The site on this target, a dinitrogenase iron-molybdenum cofactor biosynthesis domain-containing protein from Arcobacteraceae, mixes greasy side chains with polar and charged ones. A binder has to cover the first kind without stranding the second, which give up water when buried and need new partners. Here the binder is an antibody Fv. All structures and binding outcomes below are computed, and none is measured in a laboratory.

Target: MLRVVFPTNQKMSYLSVLESNFEESEYLTVLDLNGQNISDVQIIKNPHPNSAFEIVNECKQERFGVLILPENEELPLSELKKSGVSVFLTDSKKTVLDTYSDFINDKLHKLS

Starting design: VH: DVQLQESGPSLVKPSQTLSLTCSVTGDSINSDAWSWIRKFPGNRLEYMGYVDIIGRTYYNPSLKSRISITRDTSKNQYYLDLNSVTTEDTATYYCANLPRGYWGQGTLVTVSA VL: DIVLTQSPATLSVTPGNSVSLSCRASQSIRNNLHWYQQKSHESPRLLIKYASTLESGIPSRFRGRGRGTRFRLSINSVETEDFGMYFCQQVSELSLTFGGGTKLEIK

Predicted starting complex, target first:
Amino acid sequence: MLRVVFPTNQKMSYLSVLESNFEESEYLTVLDLNGQNISDVQIIKNPHPNSAFEIVNECKQERFGVLILPENEELPLSELKKSGVSVFLTDSKKTVLDTYSDFINDKLHKLS
Amino acid sequence: DVQLQESGPSLVKPSQTLSLTCSVTGDSINSDAWSWIRKFPGNRLEYMGYVDIIGRTYYNPSLKSRISITRDTSKNQYYLDLNSVTTEDTATYYCANLPRGYWGQGTLVTVSA
Amino acid sequence: DIVLTQSPATLSVTPGNSVSLSCRASQSIRNNLHWYQQKSHESPRLLIKYASTLESGIPSRFRGRGRGTRFRLSINSVETEDFGMYFCQQVSELSLTFGGGTKLEIK
């Protein structure tokens, strides 16, 4: 089961729109995927980790596998990759649902 | 082009169940979330709830004991059931896909003895 | 629930003049506010998303402003097709709520 994470400022499940970055987002919207199908949706208050170590530790504790960004944000990509966390960039702000559709259809840009 | 069309009775007696159908064309209902909204006399709009792509529902707490939203993906339809209606449930009912701004034409349902 | 208070309830205007409609939220909703127009016997029409983003096909005389708890919809040089009801809607959290509306009518 894969957990895909989106920065959001709404509590509207996957109808929420992606916020510009994780640093400023009030919430994390988390999709649990079984294969390519959504099996659950959660809204978590963003703890705002403020170091590479805290970011990686949050991903480990929550078992986050993928982070989705609507804009470039300085993330510890090397440390995330070593921890098995992938980061994808989307071209434009969309809902979580629309971005999920792009993700499962390989339309998002993967950051290394 | 996505189109939504409400159908069902225009007159319902108090204490009965109001049942409406939304028929969707131009998109599959299992690829998005679909809502019901109503507009009372006097122009007050009320969000009622939705059904989503995994069949989960959200209901406005003011209606939660009386409302049911279901879907039939094989017919590309979703449904509203509102139990135990009173004259205060008289309104124009809309089905809608709110993120994309698609609304049905609306159907007036009058609750009267 | 987040309460949206629209004012004025009715606004009379001569075509060609400009108007501003207000919507106030009971708590901060950031920019999570939409504006709709609804003419008689029609479905609501989305005008503005997220306080200030004009929807495709909506005339540029419509402008949205605001953030937090105070929002305005402006119509520059009102045209005859603009008369009708205007609603704000918060999209910050479920349950979604709407303002009570402002009726824009010919003076």
């Amino acid at each position: 089961m894969l957990r895909v994470v989106f920065p959001t400022n709404q509590k509207m499940s996957y109808l929420s729109v992606l916020e510009s970055n994780f640093e400023e987002s009030e919430y994390l919207t988390v999709l649990d995927l079984n294969g390519q199908n959504i099996s659950d949706v959660q809204i978590i208050k963003n703890p705002h980790p403020n170091s590479a170590f805290e970011i990686v530790n949050e991903c480990k504790q929550e078992r986050f596998g993928v982070l989705i960004l609507p804009e470039n944000e300085e993330l510890p990509l090397s440390e995330l990759k070593k921890s098995g966390v992938s980061v994808f960039l989307t071209d434009s702000k969309k809902t979580v649902l629309d971005t999920y559709s792009d993700f499962i259809n390989d339309k998002l840009h993967k950051l290394s | 082009d996505v189109q939504l069309q409400e159908s069902g009775p225009s007159l319902v007696k108090p204490s009965q169940t109001l049942s409406l159908t939304c028929s969707v064309t131009g998109d599959s209902i299992n690829s998005d979330a679909w809502s019901w909204i109503r507009k009372f006399p006097g122009n007050r709009l009320e969000y009622m709830g939705y059904v989503d792509i995994i069949g989960r529902t959200y209901y406005n707490p003011s209606l939660k004991s009386r409302i049911s939203i279901t879907r039939d993906t094989s017919k590309n339809q979703y449904y509203l059931d509102l139990n135990s209606v009173t004259t205060e449930d008289t309104a124009t009912y809309y089905c809608a896909n709110l993120p994309r701004g698609y609304w049905g034409q609306g159907t007036l349902v009058t609750v009267s003895a | 629930d987040i309460v949206l208070t629209q004012s004025p309830a009715t606004l009379s205007v001569t075509p060609g003049n400009s108007v501003s409609l207000s919507c106030r939220a009971s708590q901060s909703i950031r920019n999570n506010l939409h504006w709709y127009q609804q003419k008689s016997h029609e479905s609501p029409r989305l005008l503005i998303k997220y306080a200030s983003t004009l929807e495709s096909g909506i005339p540029s005389r419509f402008r949205g402003r605001g953030r937090g708890t105070r929002f305005r919809l402006s119509i520059n040089s009102v045209e005859t097709e603009d008369f009708g009801m205007y609603f704000c809607q918060q999209v910050s959290e479920l349950s979604l709520t709407f303002g009570g509306g402002t009726k824009l009518e010919i003076k």

Numbering runs sequentially along each chain shown, not by an antibody convention. Initially, the heavy chain covers target Y14, L15, I38 and L97 and pairs with D40, while the light chain lies along target N9 to M12 and touches V17. Each round edits the template, meaning the best design so far.

## Round 1: heavy 50 and light 30

If heavy Y50R and light R30Y were the only differences from the template, would binding remain the same? No, it is predicted to fall sharply.

In the template, heavy Y50 rests on target L15 and light R30 on target N9. The variant cannot be placed reliably on the target, so its contacts are unknown. A charge beside leucine could be costly, as could losing the light-chain arginine, but the two effects cannot be separated.

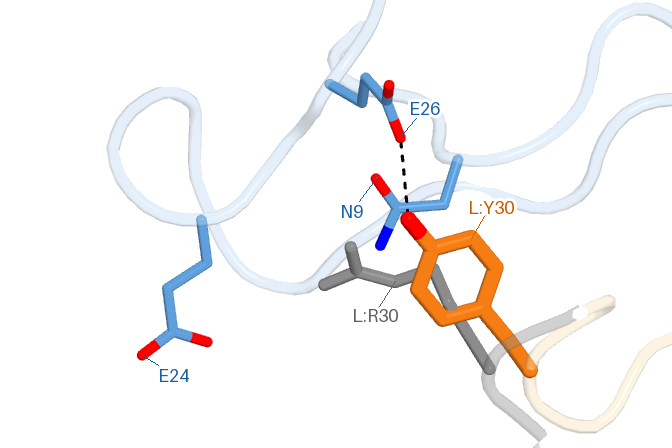
Light R30Y near target N9, E24 and E26, with the old side chain gray, the new one orange and target residues blue. Here and below, any dashes link polar atoms that lie close in one sampled model; some don't hold up in repeat predictions, and the text doesn't count them.

## Round 2: heavy 52

Suppose the template acquires heavy D52R: which way does binding move? Far downward, by prediction.

Heavy D52, in CDR-H2, lies against target Y14 and hydrogen bonds to it. With arginine there, no dependable bound structure emerges. A long, positive side chain probably fits poorly where a short acid meets the tyrosine.

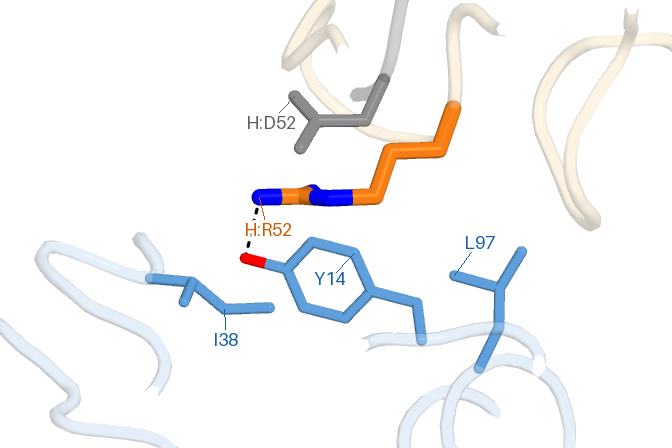
Heavy D52R with target Y14, I38 and L97.

## Round 3: heavy 33 and 99

Would a variant with heavy A33V and P99R outcompete the template for the target? Yes, it is predicted to, and it becomes the template.

Heavy A33 touches only target L15, whereas valine reaches Y14 too. In CDR-H3, heavy P99 merely grazes target L15, but arginine lies against L15, T95 and L97 and forms a salt bridge with D98. Its hydrocarbon stem and charged tip suit a greasy patch bordered by an acid. Either edit, or both, could account for the gain.

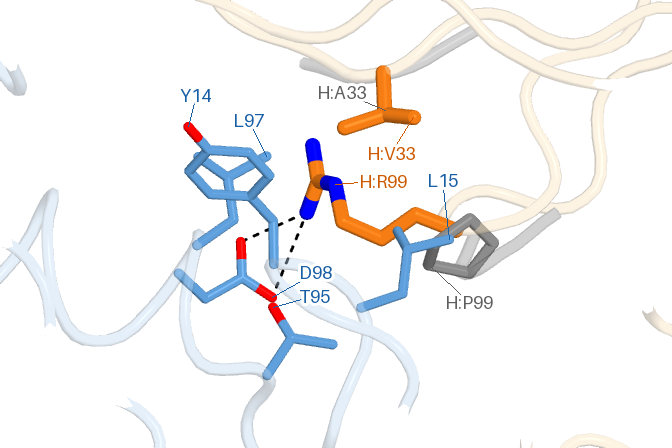
Heavy P99R and A33V with target Y14, L15, T95, L97 and D98.

## Round 4: light 30 and 91

Do light R30K and V91L leave affinity intact? No, predicted affinity drops.

In this template, light R30 touches target N9 and forms a salt bridge with E26, and lysine does both as well. Light L91 likewise retains valine's backbone hydrogen bond to target Q10 and its contact with M12. The contacts neither explain the loss nor show which edit causes it.

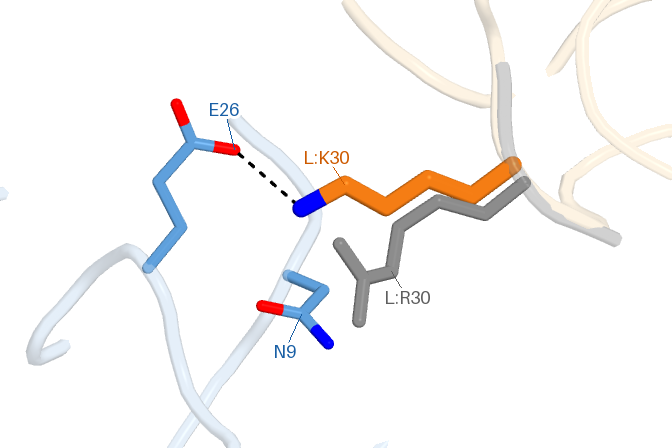
Light R30K with target N9 and E26.

## Round 5: light 92 and 96

True or false: a variant with light S92Q and L96V would outperform the template. True, according to the prediction, and both edits are carried forward.

Light S92, in CDR-L3, bonds backbone to backbone with target K11. Glutamine keeps that link, and its longer polar side chain adds a hydrogen bond to the backbone of target N9. Light 96 touches target M12 as either leucine or valine. The added bond is a plausible cause, though neither edit is tested alone.

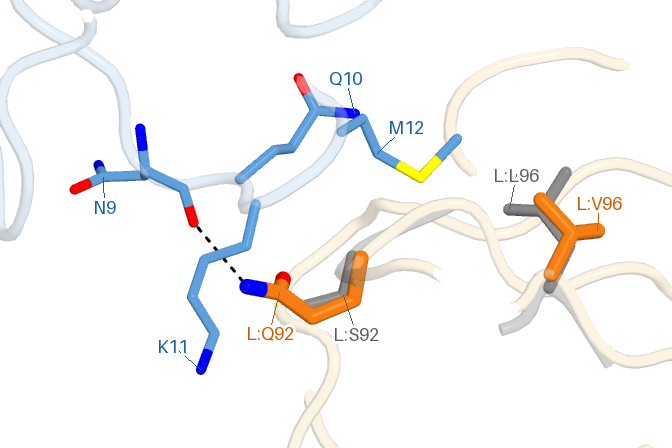
Light S92Q and L96V with target N9, Q10, K11 and M12.

## Round 6: light 30

If light R30L were adopted, would it be worth keeping? No, modelled binding declines.

Both side chains lie against target N9, so that contact does not explain the decline. Arginine's salt bridge to target E26 is absent from this template's model, yet a positive, polar group may still suit those surroundings better than leucine. Charge may not be everything, since the lysine variant also loses, albeit with a second edit.

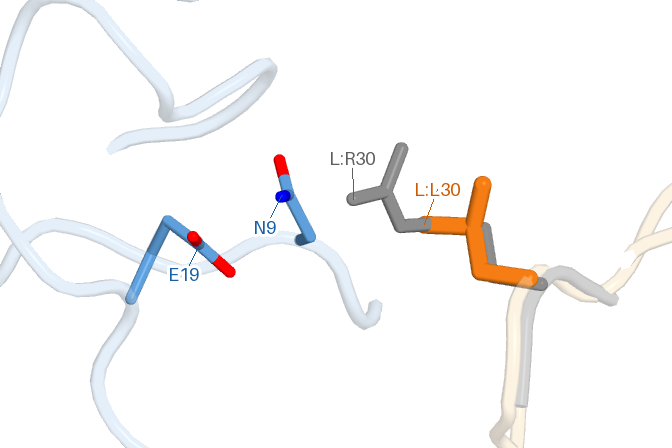
Light R30L with target N9 and E19.

## Round 7: heavy 53

With heavy I53P as the only difference from the template, would binding stay the same? No, it is predicted to increase, and the template takes on the proline.

Heavy I53 touches target Y14, I38 and L97, while proline keeps only Y14 and L97. A longer contact list is therefore not the reason. The ring may hold CDR-H2 in a favorable shape while still offering a nonpolar face.

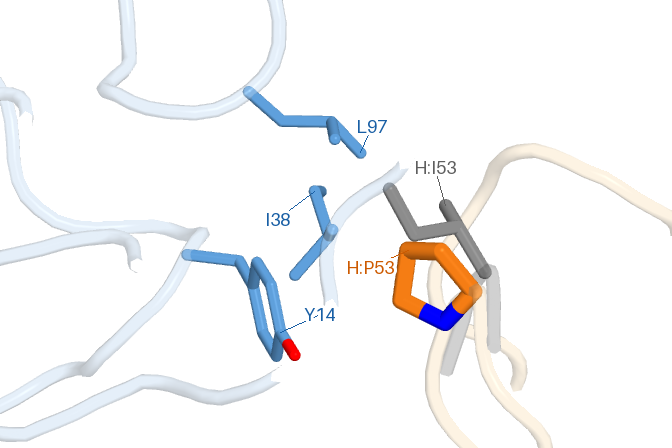
Heavy I53P with target Y14, I38 and L97.

## Round 8: heavy 33 and light 91

Where would binding go if the template acquired heavy V33Y and light V91L? Steeply down, the prediction says.

Heavy Y33 keeps valine's contacts with target Y14 and L15 and adds hydrogen bonds to S13 and the Y14 backbone. However, light 91 loses target M12, although its backbone bond to Q10 survives. Heavy D52 also loses its bond to target Y14, and light E93 no longer lies against target K11. The larger side chains may push the interface out of alignment. Light V91L has now appeared in two losing pairs, but never alone.

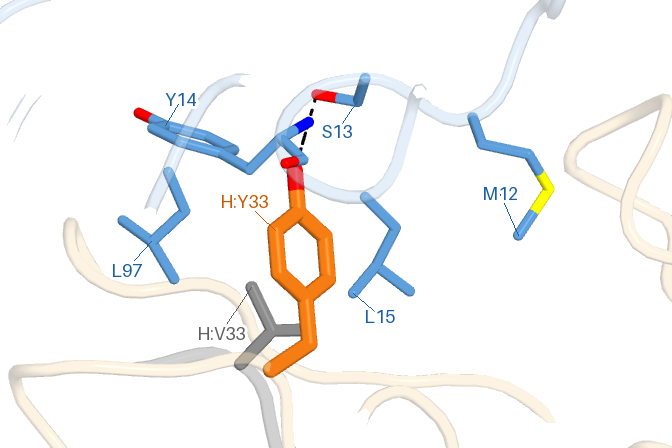
Heavy V33Y with target M12, S13, Y14, L15 and L97.

## Round 9: light 92 and 93

Would a variant carrying light Q92Y and E93W beat the template to the target? No, it is expected to lose by a wide margin.

Light Y92 keeps the backbone link to target K11 but trades glutamine's bond to N9 for one to E26. Light W93 still lies against target K11 but cannot replace glutamate's salt bridge. Light Y50 gains a hydrogen bond to target Q10. The new bonds apparently fail to repay the lost pairings or the added bulk.

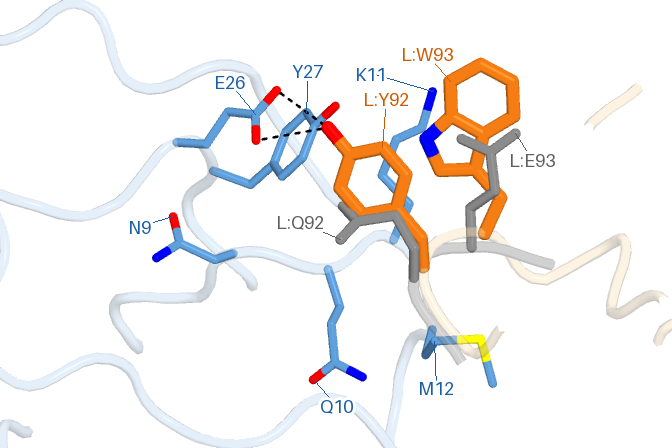
Light Q92Y and E93W with target N9, Q10, K11, M12, E26 and Y27.

## Round 10: light 95

Does affinity survive light S95P? Yes, it is computed to be about the same, and the template keeps serine.

Neither residue makes a lasting contact with the target. This CDR-L3 position seems to tolerate proline without profiting from its stiffness.

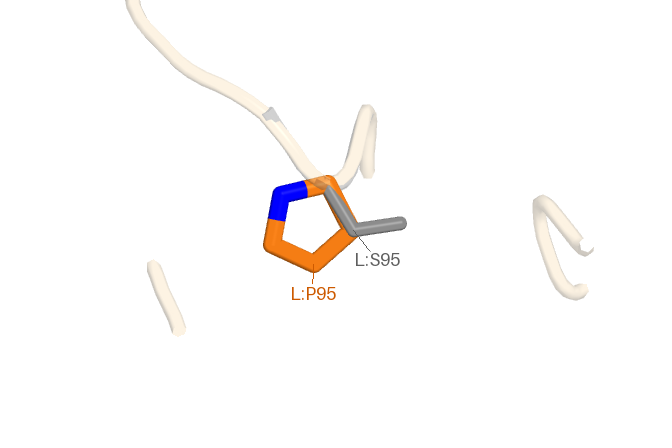
Light S95P, with no target residue close enough to be drawn.

## Round 11: heavy 53

True or false: heavy P53A would improve on the template. False, as it is predicted to bind far more weakly.

Proline sits against target Y14 and L97, whereas alanine only brushes Y14. Of the three residues tried here, proline does best, so it may combine enough nonpolar surface with backbone restraint. Isoleucine supplies only the surface, and alanine little of either.

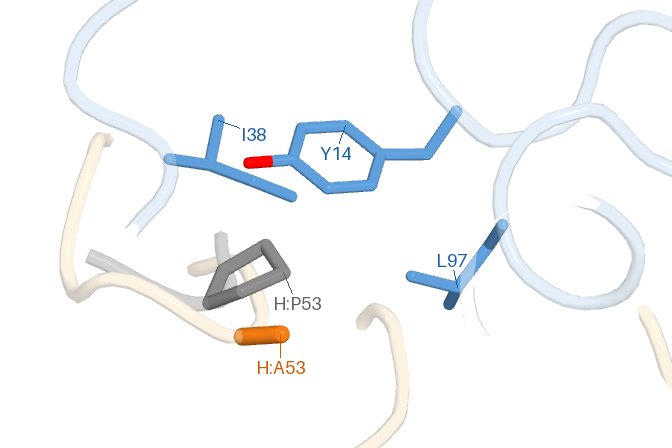
Heavy P53A with target Y14, I38 and L97.

## Round 12: heavy 31

Would heavy S31L be worth keeping for binding? Not especially: predicted binding barely changes, and the edit is dropped.

At this CDR-H1 position, serine and leucine both only skim target L97, so the extra hydrocarbon finds little to cover. Heavy D52 loses its hydrogen bond to target Y14 at no evident cost, which suggests that this bond alone does not explain rounds 2 and 8.

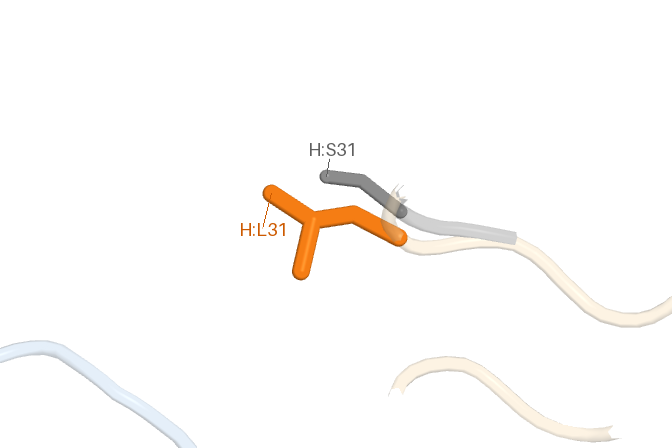
Heavy S31L, with no target residue near enough to be shown.

## Round 13: heavy 31

If heavy S31R were the sole change, would binding remain the same? Yes, roughly so in the prediction, and serine stays.

Arginine exchanges serine's glancing contact with target L97 for a hydrogen bond to target N37. At the rim of the site, such a bond may be worth little more than the bonds to water it replaces.

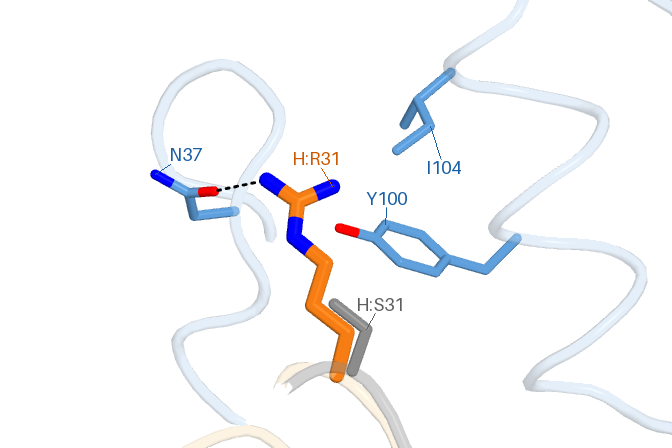
Heavy S31R with target N37, Y100 and I104.

## Round 14: heavy 33 and 99

Given heavy V33L and R99L, in which direction would binding move? The modelled direction is strongly downward.

Heavy L33 keeps target L15 but loses Y14. Heavy L99 also keeps only target L15, giving up L97 and the salt bridge with D98. Neighboring heavy R100 takes over that salt bridge, yet does not rescue the design. Packing and the placement of the charge may both matter, and the blame cannot be divided between the edits.

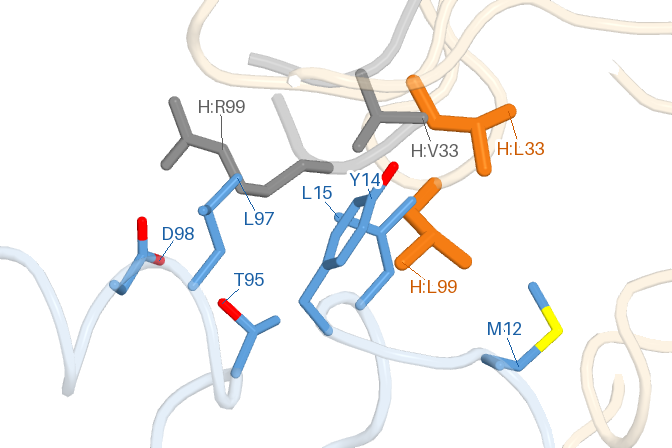
Heavy R99L and V33L with target M12, Y14, L15, T95, L97 and D98.

## Round 15: light 94

Would the light L94F variant outcompete the template? Yes, the prediction favors it, and the edit is kept.

Like leucine, phenylalanine bonds through its backbone to target K11 and lies against M12. Aromatic rings pair well with methionine, so the fit may be closer. Elsewhere, heavy D32 replaces heavy P53 against target L97. These contacts leave the cause of the gain uncertain.

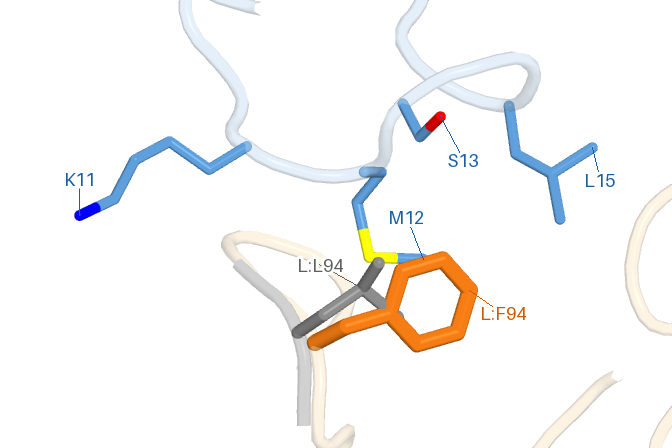
Light L94F with target K11, M12, S13 and L15.

## What the target wants

The best design carries heavy A33V, I53P and P99R with light S92Q, L94F and L96V. It is predicted to bind far better than the starting design, with a confidently modelled interface.

Final design: VH: DVQLQESGPSLVKPSQTLSLTCSVTGDSINSDVWSWIRKFPGNRLEYMGYVDPIGRTYYNPSLKSRISITRDTSKNQYYLDLNSVTTEDTATYYCANLRRGYWGQGTLVTVSA VL: DIVLTQSPATLSVTPGNSVSLSCRASQSIRNNLHWYQQKSHESPRLLIKYASTLESGIPSRFRGRGRGTRFRLSINSVETEDFGMYFCQQVQEFSVTFGGGTKLEIK

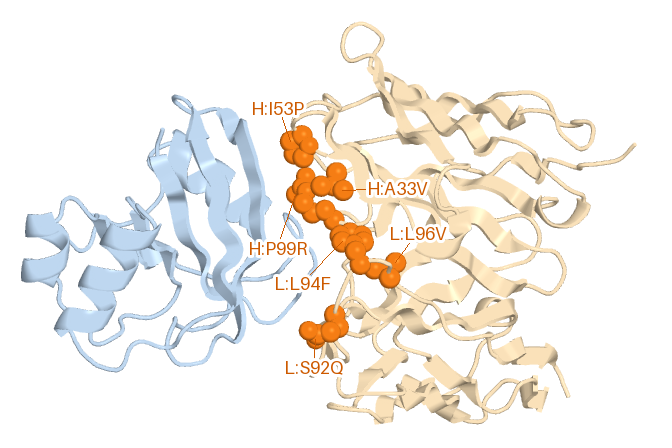
The final complex, with the target pale blue, the binder pale orange and side chains that differ from the start as orange spheres.

On the heavy chain, the predictions favor compact cover for target Y14 and L15: valine at 33, proline at 53 and the short aspartate at 52. Arginine at heavy 99 both touches target L15 and pairs with D98. Heavy I54 on target I38 and S39, and heavy R56 paired with target D40, remain but are untested.

On the light chain, they favor V91, F94 and V96 around target M12, with the CDR-L3 backbone bonded to target Q10 and K11. Polar partners complete this side: light Q92 for the target N9 backbone, light E93 for target K11, and light R30 near target N9 and E26.

The predictions argue against heavy D52R, heavy P53A and light R30L. On evidence from paired edits only, they also discourage larger residues at heavy 33 and light 91, aromatics at light 92 and 93, arginine at heavy 50 and leucine at heavy 99. The edits tried at heavy 31 and light 95 offer no predicted gain.